Q: What surface does this 80-residue minibinder cover on its target, a periplasmic heavy metal sensor from a candidate division WOR-3 bacterium?

Target: MFKTLILMMFLTQAPMGGLVEDPMEFSWGILRDKRIAAELKLTADQQKKIADIHYNYSKKIVELRAEIQKRAIDLNKIIESDDFTRNQIEPIIKEIANLEAELRMNRIMELKEMRNVLTLEQREKLRELLKERMRMRMKERQKQIR

Starting binder: SSEEILEEIERLLNSADELSDDEFWDALSSILSRGFDKSLFRRLLSEFASGDSPSPLGIVKFLEFIFSNMEYFDLFLEVV

A: A mostly helical face, spanning A97 to R115 and R127 to M138, plus a loop at P23 and M24. Hydrophobic side chains lie there among lysines and arginines. All structures and binding effects here are computed, and would take experiments to confirm.

Q: Each design mutates the binder and is compared with the reference, the best design so far. What about F to D at position 67 with F to A at position 76?

A: That is a much poorer predicted binder, with no reliable placement on the target. In the reference, F67 rests against the target's P23 and M24, and F76 against I108 and L111. Both mutations probably sacrifice hydrophobic contact.

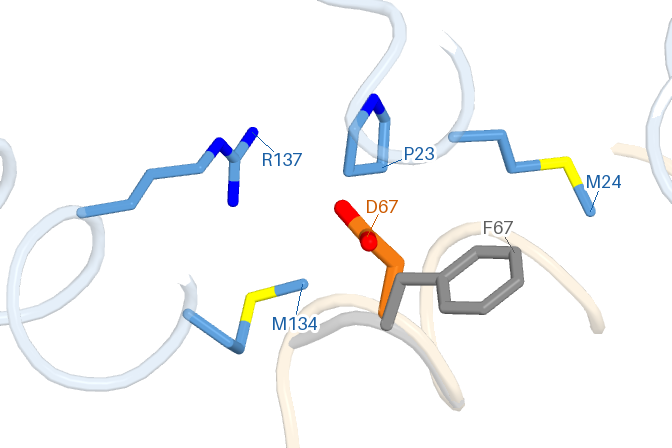
F to D at position 67, overlaid on the reference pose near P23 and M24, with the old side chain gray, the new one orange and target residues blue. Here and below, any dashes link polar atoms that lie close in one sampled model; the text counts only contacts that most of the models share.

Q: And M to R at position 70?

A: Predicted binding falls sharply, and no dependable pose emerges. M70, in the binder's fifth helix, nestles among the target's K131, M134, R135 and M138. Arginine likely brings unwelcome positive charge beside two basic residues.

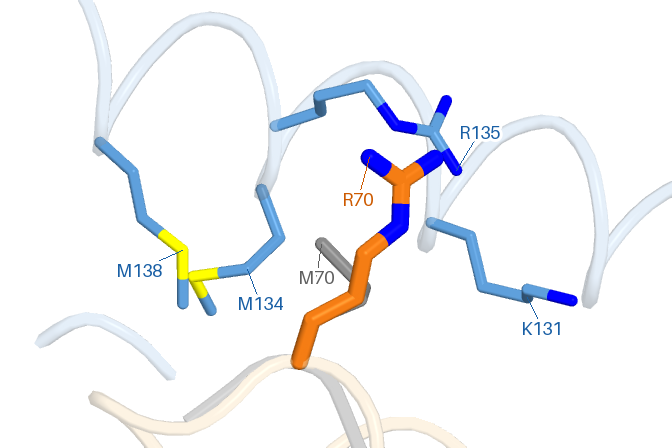
M to R at position 70, overlaid on the reference pose near K131, M134, R135 and M138.

Q: What about I to A at position 59 and L to H at position 63, in the fourth helix?

A: The pair makes a far poorer predicted binder, whose position is uncertain. I59 covers the target's A101, while L63 meets R104 and I108. Lost bulk, added polarity or both could be responsible.

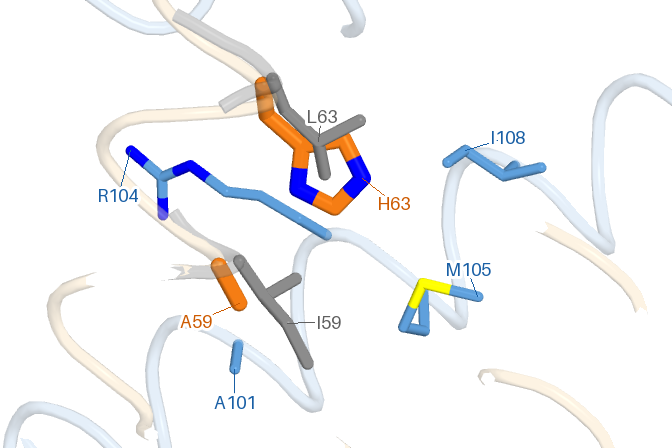
L to H at position 63 and I to A at position 59, overlaid on the reference pose near A101, R104 and I108.

Q: How does L to F at position 57 fare?

A: It is a poorer predicted binder. L57 only grazes the target's M8 and A97, whereas phenylalanine presses against I93 and A97. Meanwhile the binder's M70 loses its contact with K131, so the ring may disturb the fit elsewhere.

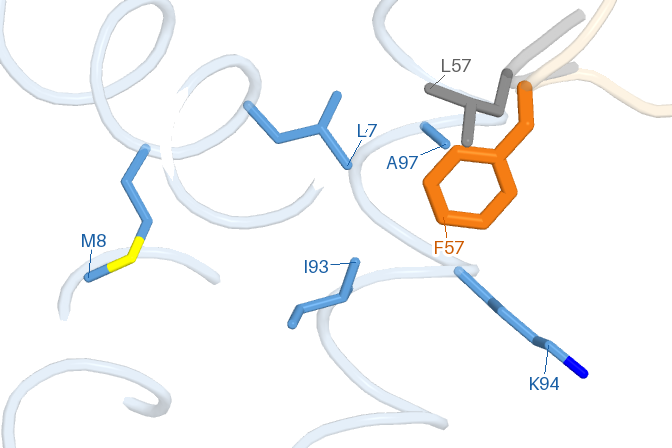
L to F at position 57, near the target's M8, I93 and A97.

Q: And D to Y at position 17 with V to H at position 60?

A: This design is a much poorer predicted binder and lacks a trustworthy pose. D17 touches the target's M1, and V60 fits against E100, A101 and R104. Histidine may crowd that spot, though its effect cannot be separated from the tyrosine's.

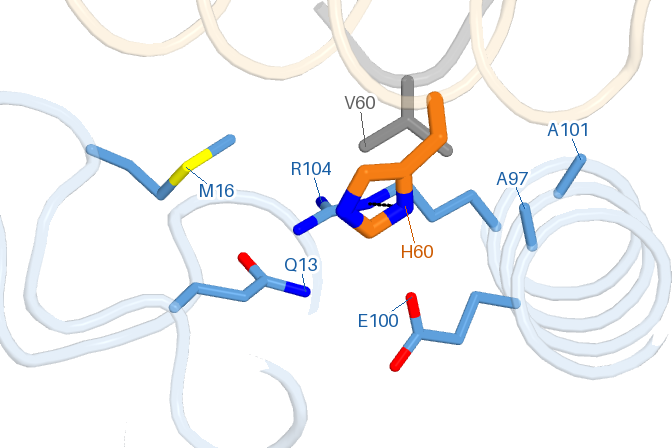
V to H at position 60, near the target's E100, A101 and R104.

Q: What about D to Q at position 17, D to Y at position 74 and V to A at position 80?

A: Predicted binding is far poorer, with no settled arrangement. Besides changing the residue next to the target's M1, this removes the acid that forms salt bridges with R127 and K131, and trims the valine lying against L111 and K112. Any of these could matter.

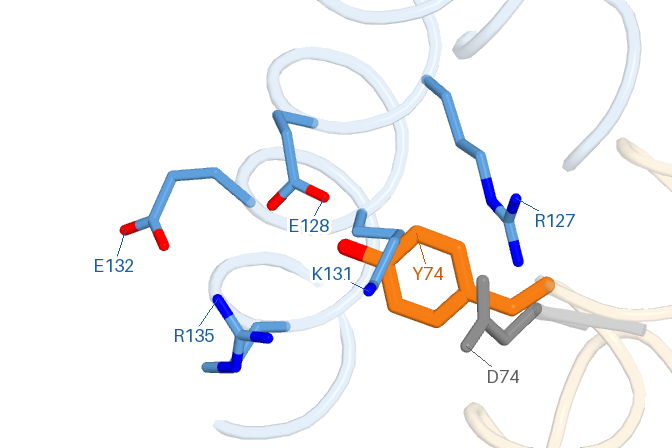
D to Y at position 74, overlaid on the reference pose near R127 and K131.

Q: Suppose we combine F to W at position 48, L to Y at position 57 and F to L at position 73?

A: The result is a much poorer predicted binder that cannot be placed confidently. F48 leans on the target's M105, F73 on L130 and M134, and L57 skims M8 and A97. The replacements are all fairly hydrophobic, which suggests shape matters too.

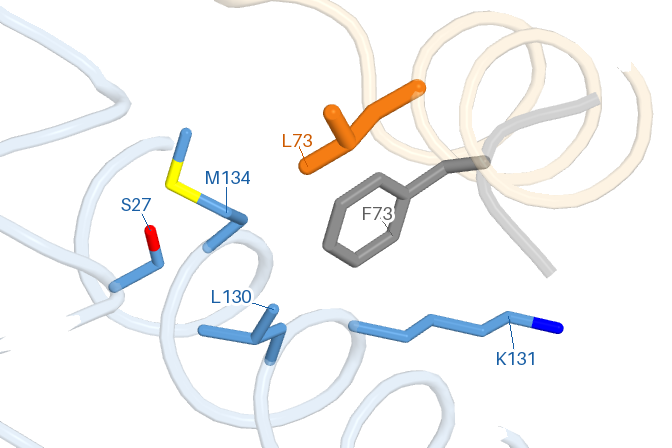
F to L at position 73, near the target's L130, K131 and M134.

Q: What does L to A at position 57 do alone?

A: It gives a poorer predicted binder. Alanine keeps a faint contact with the target's A97 and no longer reaches M8. Since phenylalanine also falls short, leucine's intermediate size seems to suit this site.

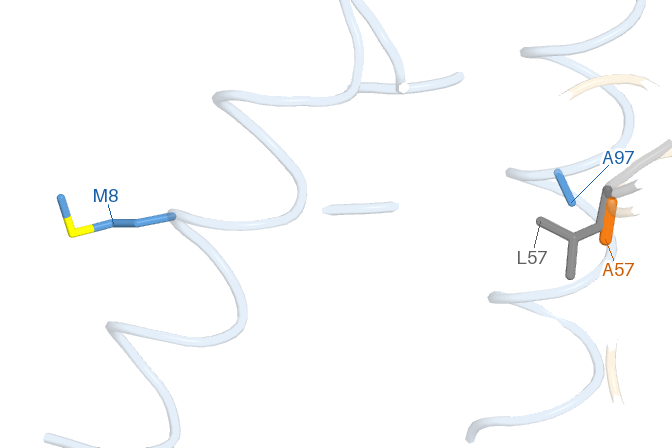
L to A at position 57, near the target's M8 and A97.

Q: And L to R at position 45 with F to T at position 48, in the third helix?

A: Together they make a far poorer predicted binder, without a credible pose. L45 brushes the target's M105 and I108, and F48 sits against M105. A charged residue and a small polar one are probably ill-suited to this oily patch.

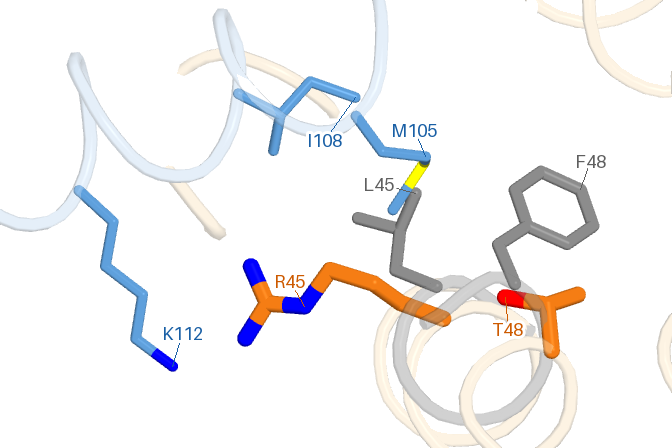
L to R at position 45 and F to T at position 48, overlaid on the reference pose near M105, I108 and K112.

Q: What about D to F at position 17, A to M at position 49 and S to Q at position 68?

A: This is a better predicted binder and becomes the reference. Position 17 trades the target's M1 for R86, E90 and I93, and the binder's E18 gains a salt bridge to R86. M49 lies against M105 and M109, where alanine hardly reached M105. Q68 only grazes M138. Elsewhere, the binder's D74 adds a backbone hydrogen bond to R127, and F76 loses L111. Broader nonpolar contact plausibly helps, but no single mutation can be credited.

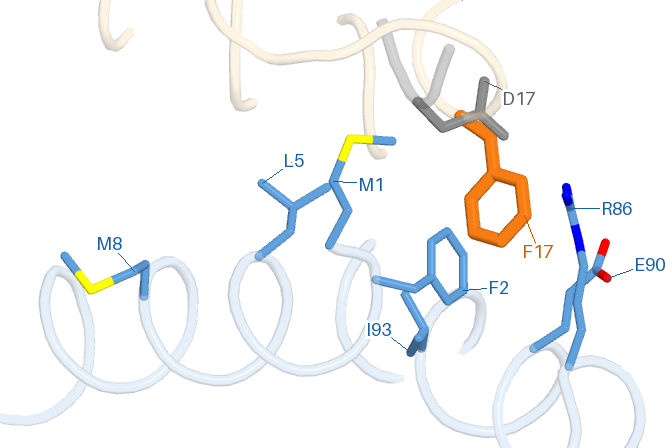
D to F at position 17, near the target's M1, R86, E90 and I93.

Q: And reverting Q to S at position 68?

A: That yields a better predicted binder, the new reference, with F17 and M49 retained. Serine lightly touches the target's R141 as well as M138, and the binder's F76 regains L111. These small shifts explain little, but the earlier gain apparently came despite the glutamine.

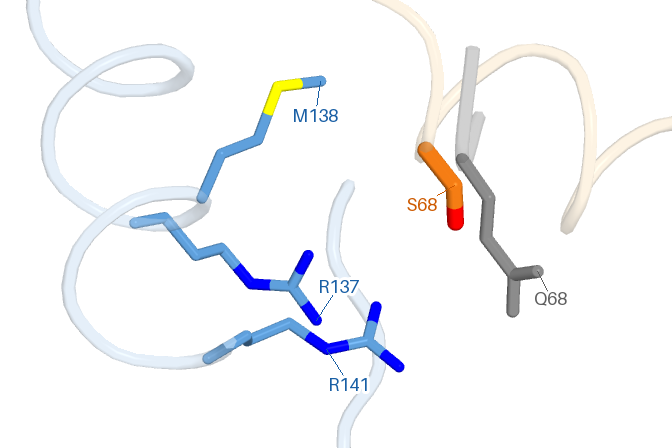
Q to S at position 68, near the target's M138 and R141.

Q: How about S to Y at position 20 with V to Y at position 80?

A: It is a much poorer predicted binder, with its placement unresolved. S20, in a loop, has no lasting target contact. V80 tucks against the target's L111 and K112 and makes a backbone hydrogen bond to R115, an arrangement tyrosine may be too large to keep.

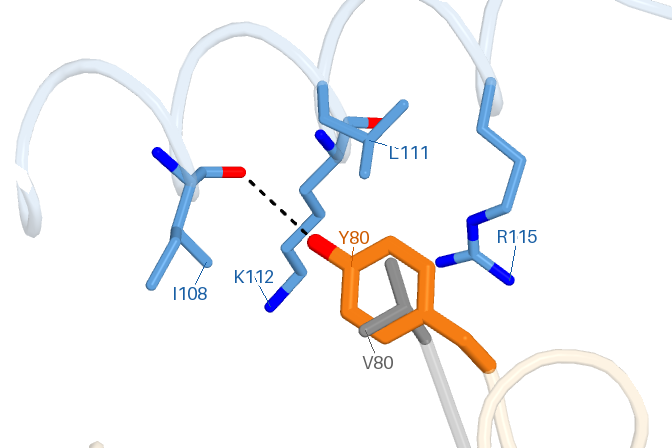
V to Y at position 80, near the target's L111, K112 and R115.

Q: What about F to D at position 17 with F to W at position 67?

A: Predicted binding is about the same, so the reference stands. Aspartate gives up the target's R86 and E90 and merely brushes K3. Tryptophan keeps P23 and M24 and adds R104 and I108 as the binder shifts. A loss and a gain may cancel.

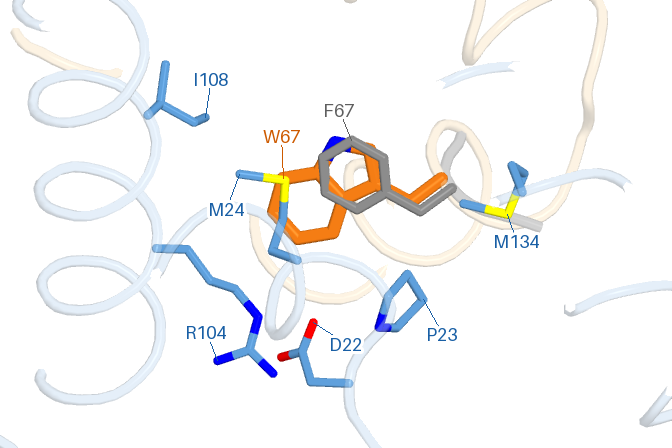
F to W at position 67, near the target's P23, M24, R104 and I108.

Q: And M to A at position 49 with F to W at position 67?

A: This combination is a poorer predicted binder. Alanine loses the target's M109 and scarcely reaches M105. The pose moves, W67 meets E21, P23, R104 and I108 but not M24, and the binder's F76 loses L111. This hints that M49 is useful, though tryptophan may share the blame.

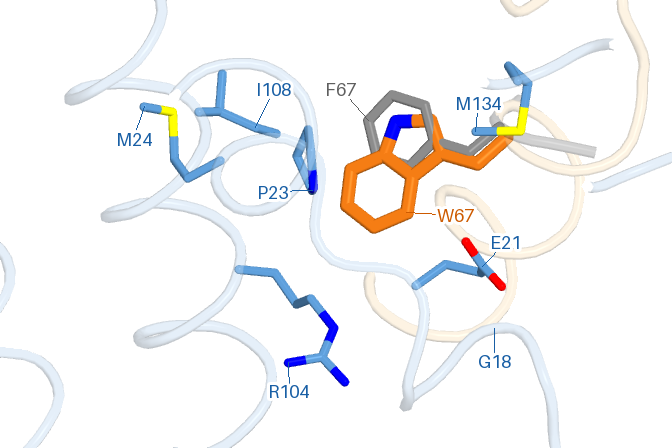
F to W at position 67, near the target's E21, P23, R104 and I108.

Q: What about F to M at position 17 with I to V at position 59?

A: The pair gives a better predicted binder, and both enter the reference. M17 keeps the target's E90 and exchanges R86 for F2 and K94. V59 leaves A101 and just grazes M105. The binder's L57 gains M9 and its E64 gains V20, although F76 loses L111. Flexible methionine and smaller valine may together let the binder settle against the target's N-terminal region.

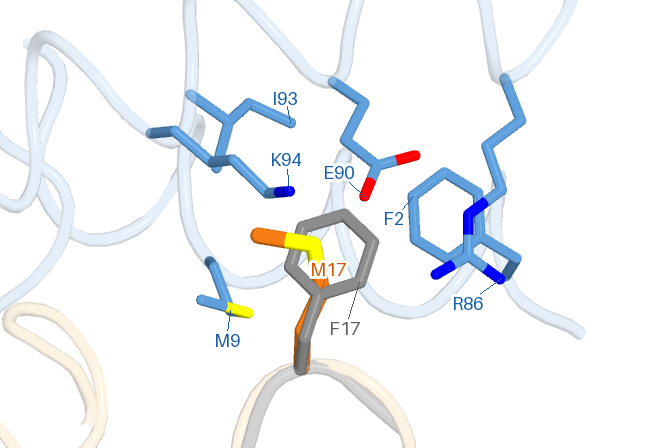
F to M at position 17, near the target's F2, R86, E90 and K94.

Q: And L to A at position 57 with F to M at position 67?

A: That is a poorer predicted binder. Alanine loses the target's M9 and nearly all contact with A97, while M67 still meets P23 and M24. The binder's V80 gains I108, but M17 loses F2 and E90, and E64 loses V20. This agrees with alanine's earlier cost at 57, leaving methionine's effect unclear.

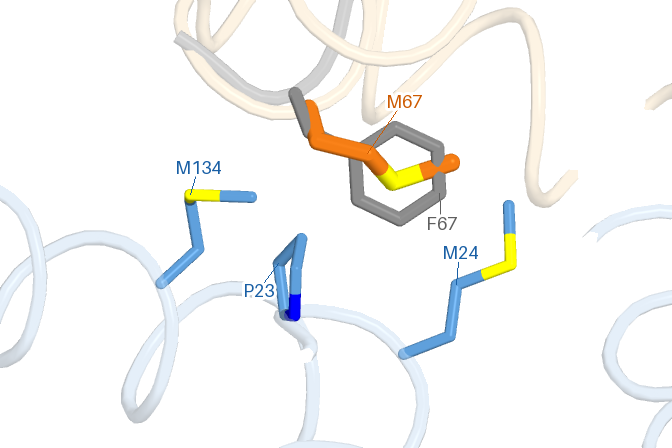
F to M at position 67, near the target's P23 and M24.

Q: Which design is best overall?

A: The one carrying D to M at position 17, A to M at position 49 and I to V at position 59. It is a far better predicted binder than the start, with a confidently modelled interface.

Sequence: SSEEILEEIERLLNSAMELSDDEFWDALSSILSRGFDKSLFRRLLSEFMSGDSPSPLGVVKFLEFIFSNMEYFDLFLEVV

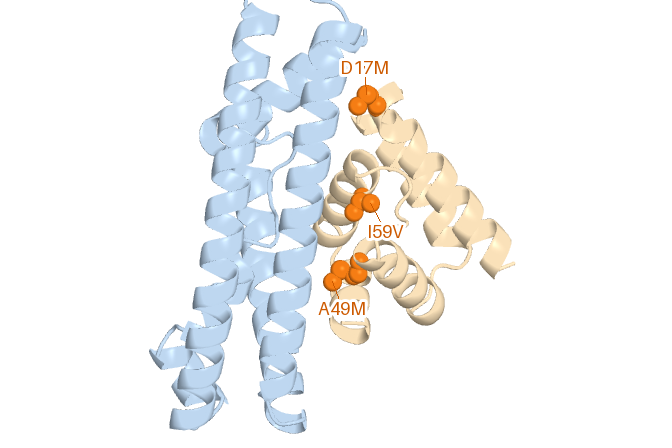
The final complex, with the target pale blue, the binder pale orange and side chains that differ from the start as orange spheres.

Q: So what does this target want from a binder?

A: The predictions favor broad hydrophobic coverage with closely matched sizes. The binder's F48 and M49 cover the target's M105 patch, P56, L57, V60 and L63 follow A97 to R104, and an aromatic residue at 67 meets P23 and M24. M70, F73, F76, L77 and V80 continue the nonpolar surface, while M17 reaches F2, E90 and K94. Acids suit the basic residues, with D74 and E78 at R127, D74 also at K131, and E18 at R86.

The predictions disfavor arginine at 70, phenylalanine or alanine at 57, and glutamine in place of serine at 68. On weaker evidence from combined mutations, they also argue against polar residues at 45, 48, 60, 63 or 67, losing the acid at 74, shrinking F73 or F76, and resizing V80.